Scientist: The surface this antibody Fv covers is a face of the bacterial cell shape determination protein CcmA, made mostly of strands and rich in charged side chains.

The target sequence is MPPAPPAPPLAPPRRVEVPMSTTNSKVSESIVAAGLTIEGKIEGNGNIRVSGRFKGNVNVKGELTIEPGASIDGEVKADTVYVGGEVRGHLVAASRVEFKESGTLVGDLKAGSLTVAAGSKMRGKVEFGWKEGEIEPSPASEPKLGLGH

The starting design is VH: EVQLQESGPSLVKPSQTLSLTCSVTGDSVSDNKWSWIRKFPGNKLEYMGYIDPDGNPTYHPSLKSRISITRDTSKNQYYLQLNSVTTEDTATYYCASYLLDVWGAGTTVTVSS VL: DIVLTQSPATLSVTPGDSVSLSCRASQSVVSLFHWYQQKSHESPRLLIKYATRLESGIPSRFSGSGSGTDFTLSINSVETEDFGMYFCQQSLSDHRTFGGGTKLEIK

Structure prediction before any mutation:
């Protein structure tokens, strides 16, 4: 029986490694167009706009915009993230995350600051506003008052 | 808190249709993606497919000709139909959230004459 | 399909031992990779999501590591409640797949 070719041509979702230039050319915005599904990694210094589906990791220094109807499943790191579509997984923004009315996050979020429009949805653990080096509040030595808290 | 519970027959004859119901509480069936998974004798797990908030299903290609996943938003339930079953479809069937962080208790279905 | 191969198939240990379970993917799944526990007569329980992130409510003796194709679940100081089946699962592809499982049993 003949061996299958390397990775079948992509039925949706399509699987591709998205290359990022190491030369730091002016990649002002990379776009995942509506109707596309891309699987892989995005790394670099540019800005990303997602109008389709992306599965994998995003780690960019710039802004990430997730348009209404778009989705990302995976680990997302950027400086600033605008959430108008759906994110599933873990979202980290060095500066801020801004949820639009249609934005949804299922999973965890860590950000410098967070803005949430009415109509958005989130389920998961949220940390924002903590500066590097700040001690997280600890329930060490919790008083006993007969409480289950 | 989201809870899921499967219901349906425990015995189905070959060539018949297996029909299962997942009842969802603590969330709306139209506000999430919902999955069906099965576990065969011998501990093999198979992801069967999911239904999205718009009611559109996505299926494992090996099942695509026989499987249907649907929902009823007024009952807050979603359903599995598997047509033309054989003894190889004997398994424990689970409903689960799309991220597979919430699972039902499972229901064992035996396909036998 | 992305094949996940778990090893060993069975681990026999004494409570208090530390163990590692291995899972290898046939191609990179980046970090869209998860670990589940299933005890007898229970449904699967998510332990580790996205390779390394401990699910809420899971004891800290569980940890995950790896990326790409090679992943490890570690249990530091096994307790009697930990015996059961452990499965890995990838979610990069819409054809989500599970590993064949590792049975953790008392020696």
């Amino acid at each position: 029986m003949p061996p299958a070719p390397p990775a079948p041509p992509l039925a949706p979702p399509r699987r591709v490694e998205v290359p990022m230039s190491t030369t730091n050319s002016k990649v002002s915005e990379s776009i995942v167009a509506a109707g596309l599904t891309i699987e892989g990694k995005i790394e670099g210094n540019g800005n990303i706009r997602v109008s389709g589906r992306f599965k994998g990791n995003v780690n960019v220094k710039g802004e990430l915009t997730i348009e209404p109807g778009a989705s990302i499943d995976g680990e997302v790191k950027a400086d600033t993230v605008y959430v108008g579509g759906e994110v599933r997984g873990h979202l980290v923004a060095a500066s801020r995350v801004e949820f639009k009315e249609s934005g949804t996050l299922v999973g965890d979020l860590k950000a410098g600051s967070l803005t949430v429009a009415a109509g958005s949805k989130m389920r998961g653990k949220v940390e924002f506003g903590w500066k590097e080096g700040e001690i997280e509040p600890s329930p060490a030595s919790e008083p006993k008052l007969g409480l289950g808290h | 808190e989201v809870q899921l519970q499967e219901s349906g027959p425990s015995l189905v004859k070959p060539s018949q249709t297996l029909s299962l119901t997942c009842s969802v509480t603590g969330d709306s069936v139209s506000d999430n993606k919902w999955s069906w998974i099965r576990k065969f004798p011998g501990n093999k797990l198979e992801y069967m497919g999911y239904i999205d908030p718009d009611g559109n299903p996505t299926y494992h290609p090996s099942l695509k000709s026989r499987i249907s996943i649907t929902r009823d938003t007024s009952k807050n339930q979603y359903y599995l139909q598997l047509n033309s079953v054989t003894t190889e479809d004997t398994a424990t069937y689970y409903c689960a959230s799309y991220l597979l962080d919430v699972w039902g208790a499972g229901t064992t279905v035996t396909v036998s004459s | 399909d992305i094949v996940l191969t778990q090893s060993p198939a069975t681990l026999s240990v004494t409570p208090g031992d530390s163990v590692s379970l291995s899972c290898r993917a046939s191609q990179s799944v980046v970090s869209l990779f998860h670990w589940y526990q299933q005890k007898s007569h229970e449904s699967p329980r998510l332990l580790i999501k996205y390779a390394t992130r401990l699910e809420s409510g899971i004891p800290s003796r569980f940890s995950g590591s790896g990326s790409g194709t090679d992943f490890t679940l570690s249990i530091n100081s096994v307790e009697t409640e930990d015996f059961g089946m452990y499965f890995c699962q990838q979610s990069l592809s819409d054809h989500r797949t599970f590993g064949g499982g590792t049975k953790l049993e008392i020696k």

How does the antibody sit there?

Colleague: The heavy chain meets target Glu86, Arg88, Lys121 and Arg123, while the light chain stretches from Glu39 and Lys55 across Asp73 to Asp108. All structures and outcomes here are unverified model predictions, not measurements. Antibody residues carry H: or L:, target residues have no prefix, and numbering is sequential along each chain. Each variant is compared with the parent sequence, meaning the best design so far.

Scientist: What does L:V30W do in CDR-L1?

Colleague: It is expected to reduce affinity sharply. L:Val30 rests against Gly40, Lys41 and Asn57, but with tryptophan the model finds no reliable binding arrangement. The large indole may not fit where a compact valine lies close to the target backbone.

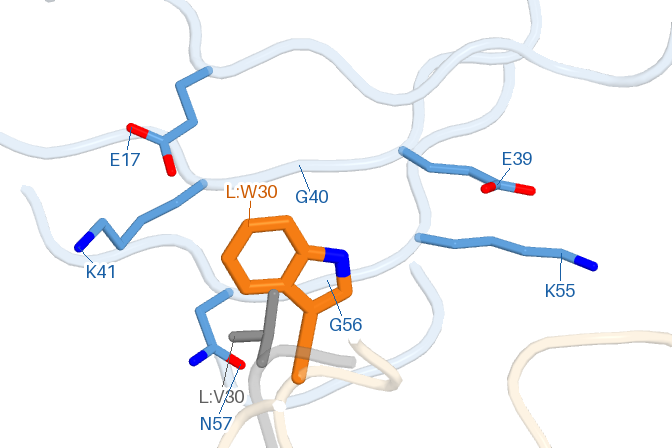
L:V30W near target Gly40, Lys41 and Asn57, with the old side chain in gray, the new one in orange and target residues in blue. Throughout, dashed lines are the polar contacts of just the one model drawn; the text follows the consensus of the predictions, so the two can differ.

Scientist: And L:L32N, in the same loop?

Colleague: That variant outperforms in silico and becomes the parent sequence. The leucine packs against Gly56, Asp73 and Gly74, whereas asparagine hydrogen bonds to the backbone of Asp73. Glycines leave the main chain accessible, which probably suits a small amide. The gain comes despite L:Ser31 losing its hydrogen bond to Asn57.

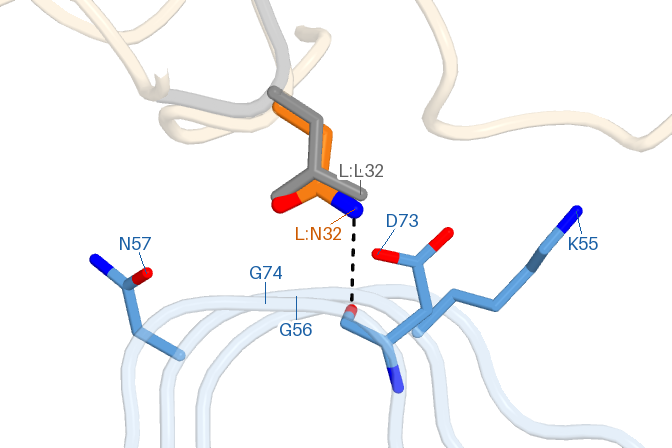
L:L32N beside target Gly56, Asp73 and Gly74.

Scientist: How does L:D94Y fare in CDR-L3?

Colleague: The calculation strongly disfavors it. L:Asp94 forms salt bridges with target Arg53 and Lys55, and the tyrosine variant cannot be placed with confidence. A neutral ring cannot balance those two positive charges, which likely explains the loss.

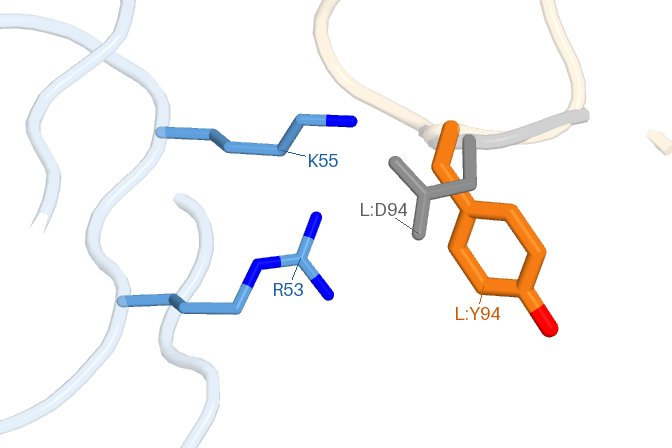
L:D94Y superimposed on the parent's pose, with target Arg53 and Lys55.

Scientist: What if the new asparagine becomes histidine, L:N32H?

Colleague: It underperforms badly in silico, so asparagine stays. The parent's bond to the Asp73 backbone gives way to an uncertain complex. Histidine can also donate a hydrogen bond, but its rigid ring may be the wrong shape for a site that accommodates leucine and asparagine.

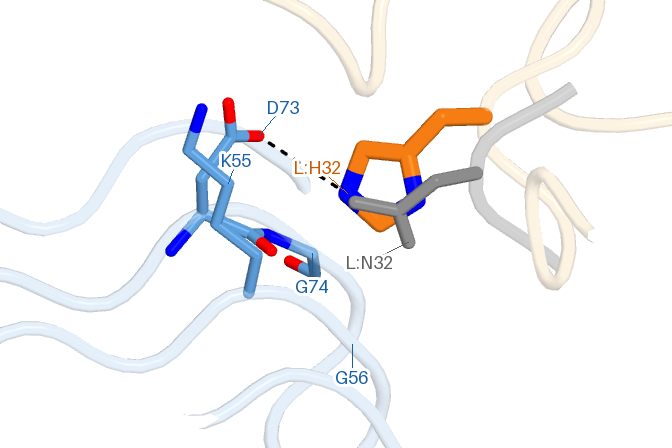
L:N32H near target Lys55, Gly56, Asp73 and Gly74.

Scientist: What about L:L92A in CDR-L3?

Colleague: A large drop in affinity is expected. L:Leu92 lies against Glu39 and Lys55, and with alanine no dependable pose emerges. Even charged residues offer nonpolar stems to pack on, and a methyl group is probably too short to cover them.

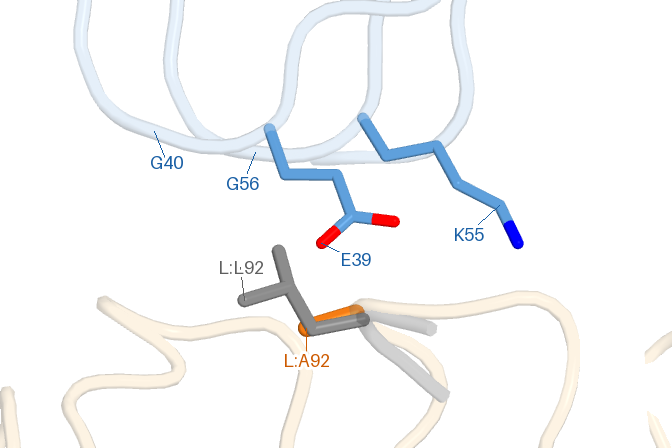
L:L92A overlaid on the parent's pose, with target Glu39, Gly40, Lys55 and Gly56.

Scientist: Back in CDR-L1, what comes of L:S31T?

Colleague: It is expected to enhance affinity, and it joins L:L32N in the parent sequence. The serine only grazes Asn57 at this stage, while threonine hydrogen bonds to both Asn57 and Glu75. Its extra methyl group may hold the hydroxyl in a more useful orientation.

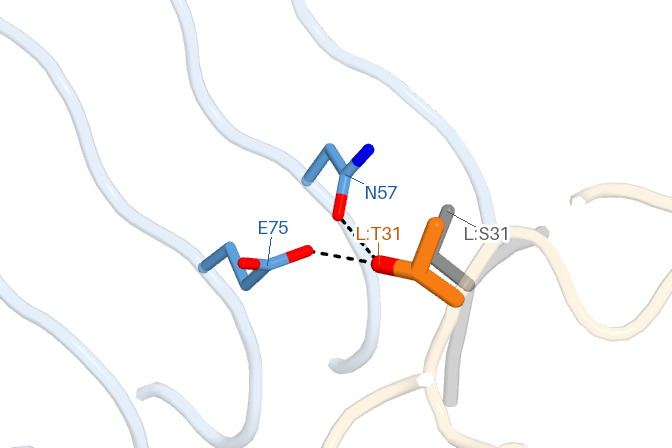
L:S31T with target Asn57 and Glu75.

Scientist: Does L:S91G change anything in CDR-L3?

Colleague: It is heavily disfavored by the calculation. L:Ser91 makes only glancing contact with Lys55 and Asp73, yet the glycine variant has no convincing placement. Those contacts don't explain so large an effect, though glycine might make the loop too flexible.

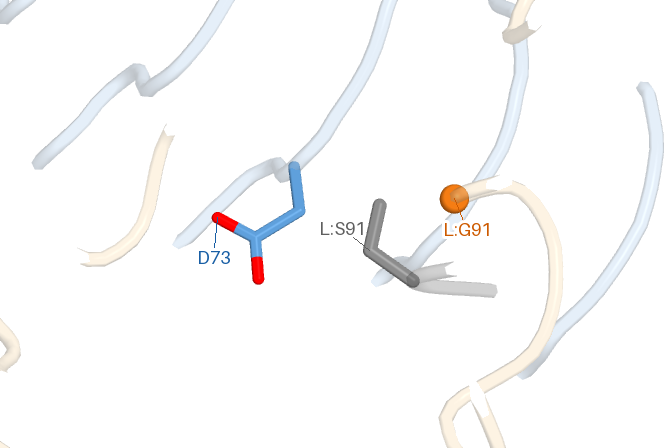
L:S91G near target Asp73.

Scientist: Moving to CDR-L2, how does L:Y50L do?

Colleague: In silico, it underperforms by a wide margin. L:Tyr50 hydrogen bonds to Asp73 and the Arg88 backbone while lying over Gly74, Glu75 and Gly89. Leucine still packs, on Glu75, Gly89 and His90, but makes neither bond. The site seems to need a flat ring with polar anchoring.

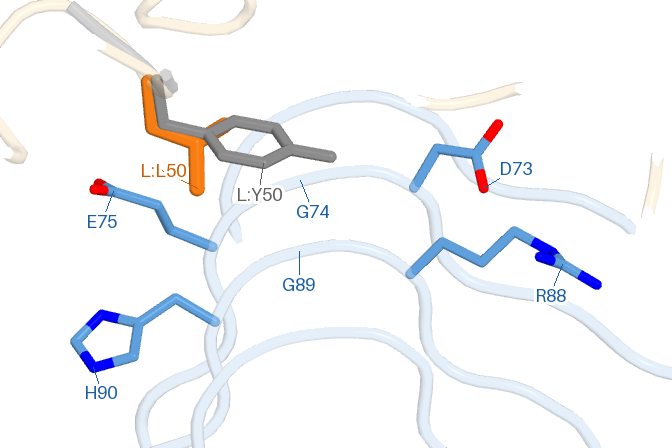
L:Y50L among target Asp73, Gly74, Glu75, Arg88, Gly89 and His90.

Scientist: And L:R53Y, further along that loop?

Colleague: Predicted affinity is about the same, and the parent sequence is kept. L:Arg53 packs on and hydrogen bonds to His90, and forms a salt bridge with Asp108. Tyrosine still packs on His90, leans on Glu75, and hydrogen bonds to Glu75 and Lys77.

The antibody also shifts. L:Tyr50 gains packing on His90 but loses its bond to Asp73, and two more salt bridges go, H:Lys33 to Glu86 and L:Asp94 to target Arg53. Gains and losses appear to cancel.

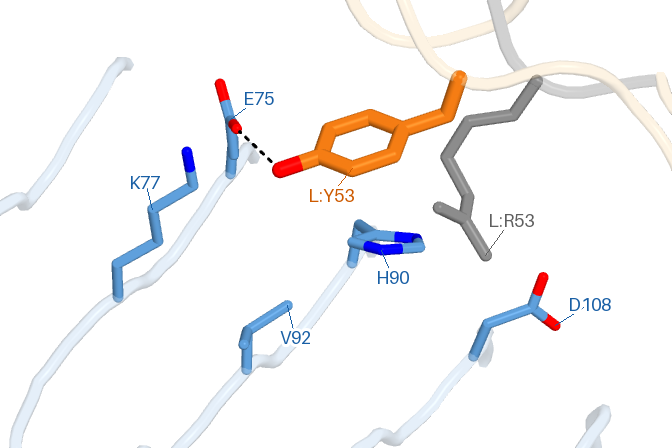
L:R53Y with target Glu75, Lys77, His90 and Asp108.

Scientist: In CDR-H1, what happens with H:D27A and H:N32Y together?

Colleague: The pair is expected to reduce affinity substantially. H:Asp27 has a salt bridge to Arg123, while alanine makes no lasting contact. H:Asn32 hydrogen bonds to Arg88, while tyrosine merely brushes Arg123. H:Lys33 also stops packing against Arg88. Losing polar partners for both arginines is a plausible cause, but the two substitutions can't be judged separately.

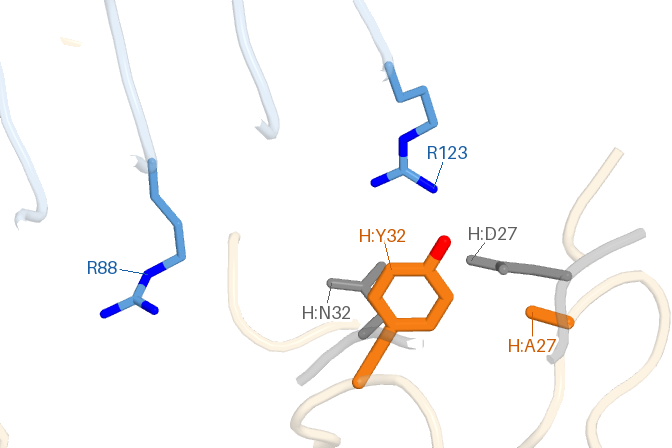
H:D27A and H:N32Y near target Arg88 and Arg123.

Scientist: What about H:N32D combined with H:L99D in CDR-H3?

Colleague: The calculation favors this variant, and both substitutions enter the parent sequence. Previously, H:Asn32 offers a hydrogen bond to Arg88, and H:Leu99 has only slight contact with Arg88 and Val106. Now each aspartate forms salt bridges with both Arg88 and Arg123, and H:Asp99 packs on Arg88 too. The pose moves, and H:Lys33 loses its packing on Arg88. Matching the arginines with negative charge likely helps, although neither substitution can take the credit alone.

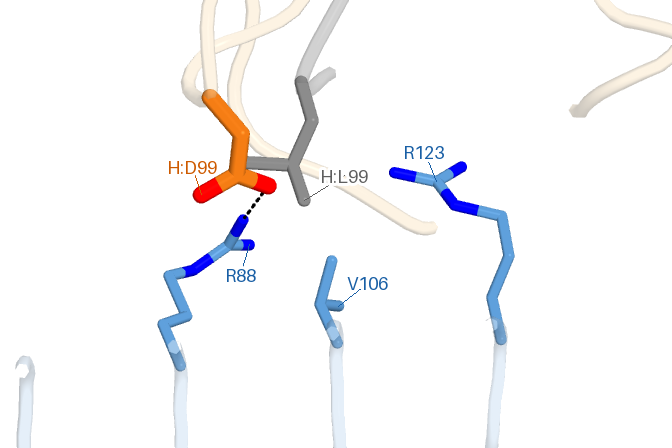
H:L99D with target Arg88, Val106 and Arg123.

Scientist: How does H:K33W turn out in CDR-H1?

Colleague: It underperforms severely in silico. H:Lys33 pairs with Glu86, though it sits close to the like charge of Arg88. Tryptophan packs on both but cannot form the salt bridge. As the antibody shifts, the bridges from H:Asp31 to Lys121 and H:Asp32 to Arg88 break, and H:Asp99 no longer packs on Arg88. That disruption apparently outweighs any relief from repulsion.

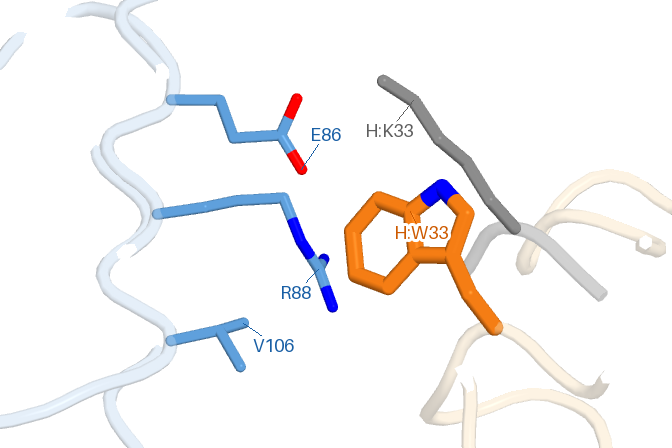
H:K33W with target Glu86, Arg88 and Val106.

Scientist: And H:D27E, in the same loop?

Colleague: The calculation finds little difference, so aspartate remains. Either acid forms a salt bridge with Arg123, with a shift in pose for glutamate. Side-chain length seems to matter little while the charge is kept.

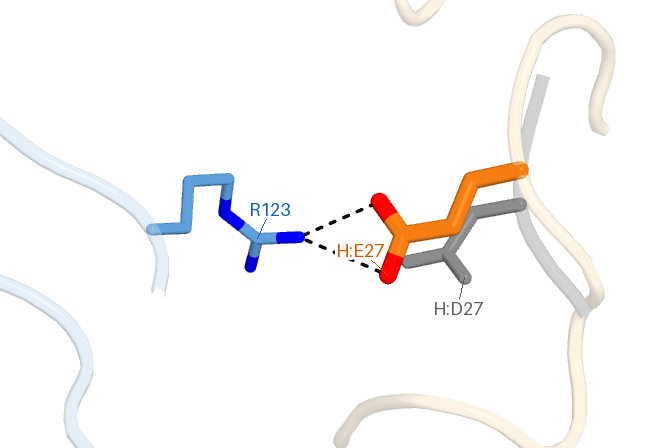
H:D27E with target Arg123.

Scientist: Returning to CDR-L3, what does L:L92F do?

Colleague: It is expected to reduce affinity, though less than alanine does. Phenylalanine keeps leucine's packing on Glu39 and Lys55 and adds Gly40, so the contacts don't account for the decline. Taken with the alanine result, it suggests that a medium, branched side chain fits best.

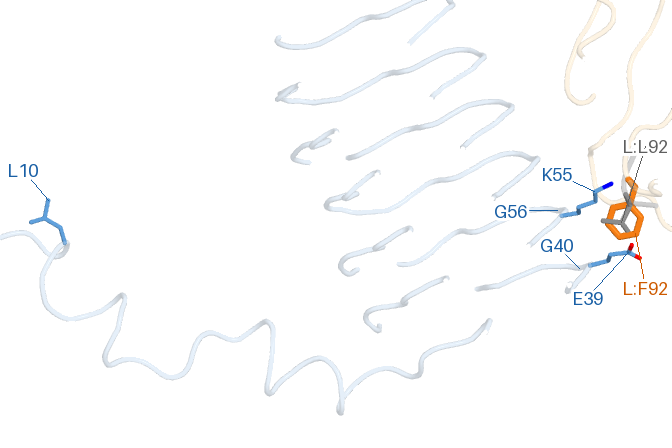
L:L92F with target Glu39, Gly40 and Lys55.

Scientist: What is the effect of L:T52S in CDR-L2?

Colleague: It performs on a par with the parent sequence in silico and isn't carried forward. The pose shifts, but neither threonine nor serine touches the target consistently, which fits the lack of effect.

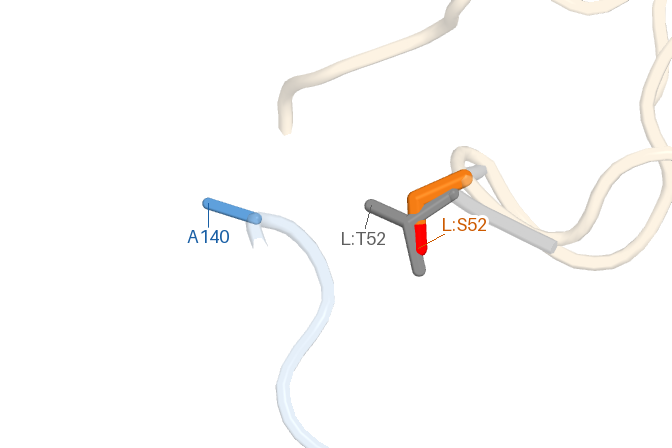
L:T52S with target Ala140.

Scientist: And L:V30Y together with L:N32D in CDR-L1?

Colleague: That combination is strongly disfavored by the calculation. In the parent, L:Val30 packs on Gly40, Lys41, Gly56 and Asn57, and L:Asn32 bonds to the Asp73 backbone. The variant yields no trustworthy arrangement. Tyrosine may crowd the site, as tryptophan seems to, while aspartate lacks the amide donor and brings negative charge near Asp73. Either or both could be responsible.

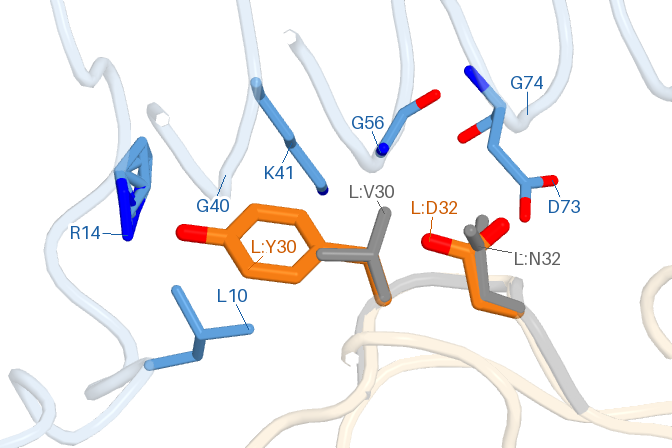
L:V30Y and L:N32D laid onto the parent's pose, with target Gly40, Lys41, Gly56, Asp73 and Gly74.

Scientist: Which design comes out best overall?

Colleague: The one carrying L:S31T, L:L32N, H:N32D and H:L99D. It far outperforms the starting design in silico, and its interface is predicted with confidence.

Its sequence is VH: EVQLQESGPSLVKPSQTLSLTCSVTGDSVSDDKWSWIRKFPGNKLEYMGYIDPDGNPTYHPSLKSRISITRDTSKNQYYLQLNSVTTEDTATYYCASYDLDVWGAGTTVTVSS VL: DIVLTQSPATLSVTPGDSVSLSCRASQSVVTNFHWYQQKSHESPRLLIKYATRLESGIPSRFSGSGSGTDFTLSINSVETEDFGMYFCQQSLSDHRTFGGGTKLEIK

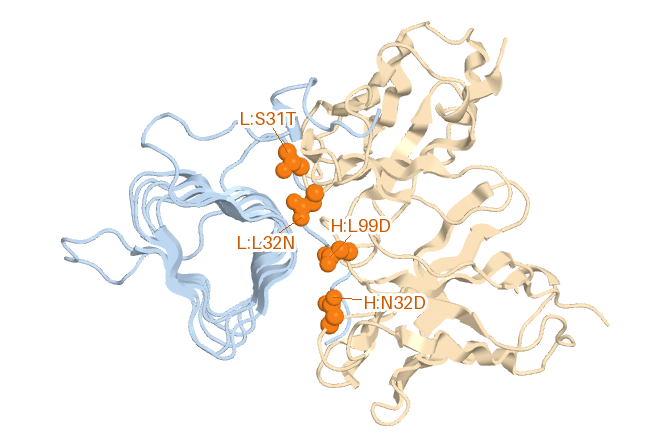
The whole final complex, with the target in pale blue, the antibody in pale orange and the side chains that differ from the start as orange spheres.

Scientist: So what does this target want from a binder?

Colleague: The predictions favor acids facing its basic patches. H:Asp32 and H:Asp99 meet Arg88 and Arg123, aspartate or glutamate at H:27 pairs with Arg123, and L:Asp94 holds target Arg53 and Lys55. Opposite Glu86, they favor keeping H:Lys33. H:Asp31 with Lys121, L:Lys49 with Asp108 and H:Tyr98 against Arg88 complete the modelled interface, though no variant tests them.

Across the glycine-rich part of the surface, they favor close fit and well-placed hydrogen bonds: compact L:Val30, the hydroxyl of L:Thr31, the amide of L:Asn32, the flat ring of L:Tyr50 and the medium bulk of L:Leu92. There is more freedom at L:52 and L:53. The calculations argue against rings at L:30, L:32 and L:92, against trimming L:Ser91 or L:Leu92, and against trading the charge at H:33 or L:94 for aromatic bulk.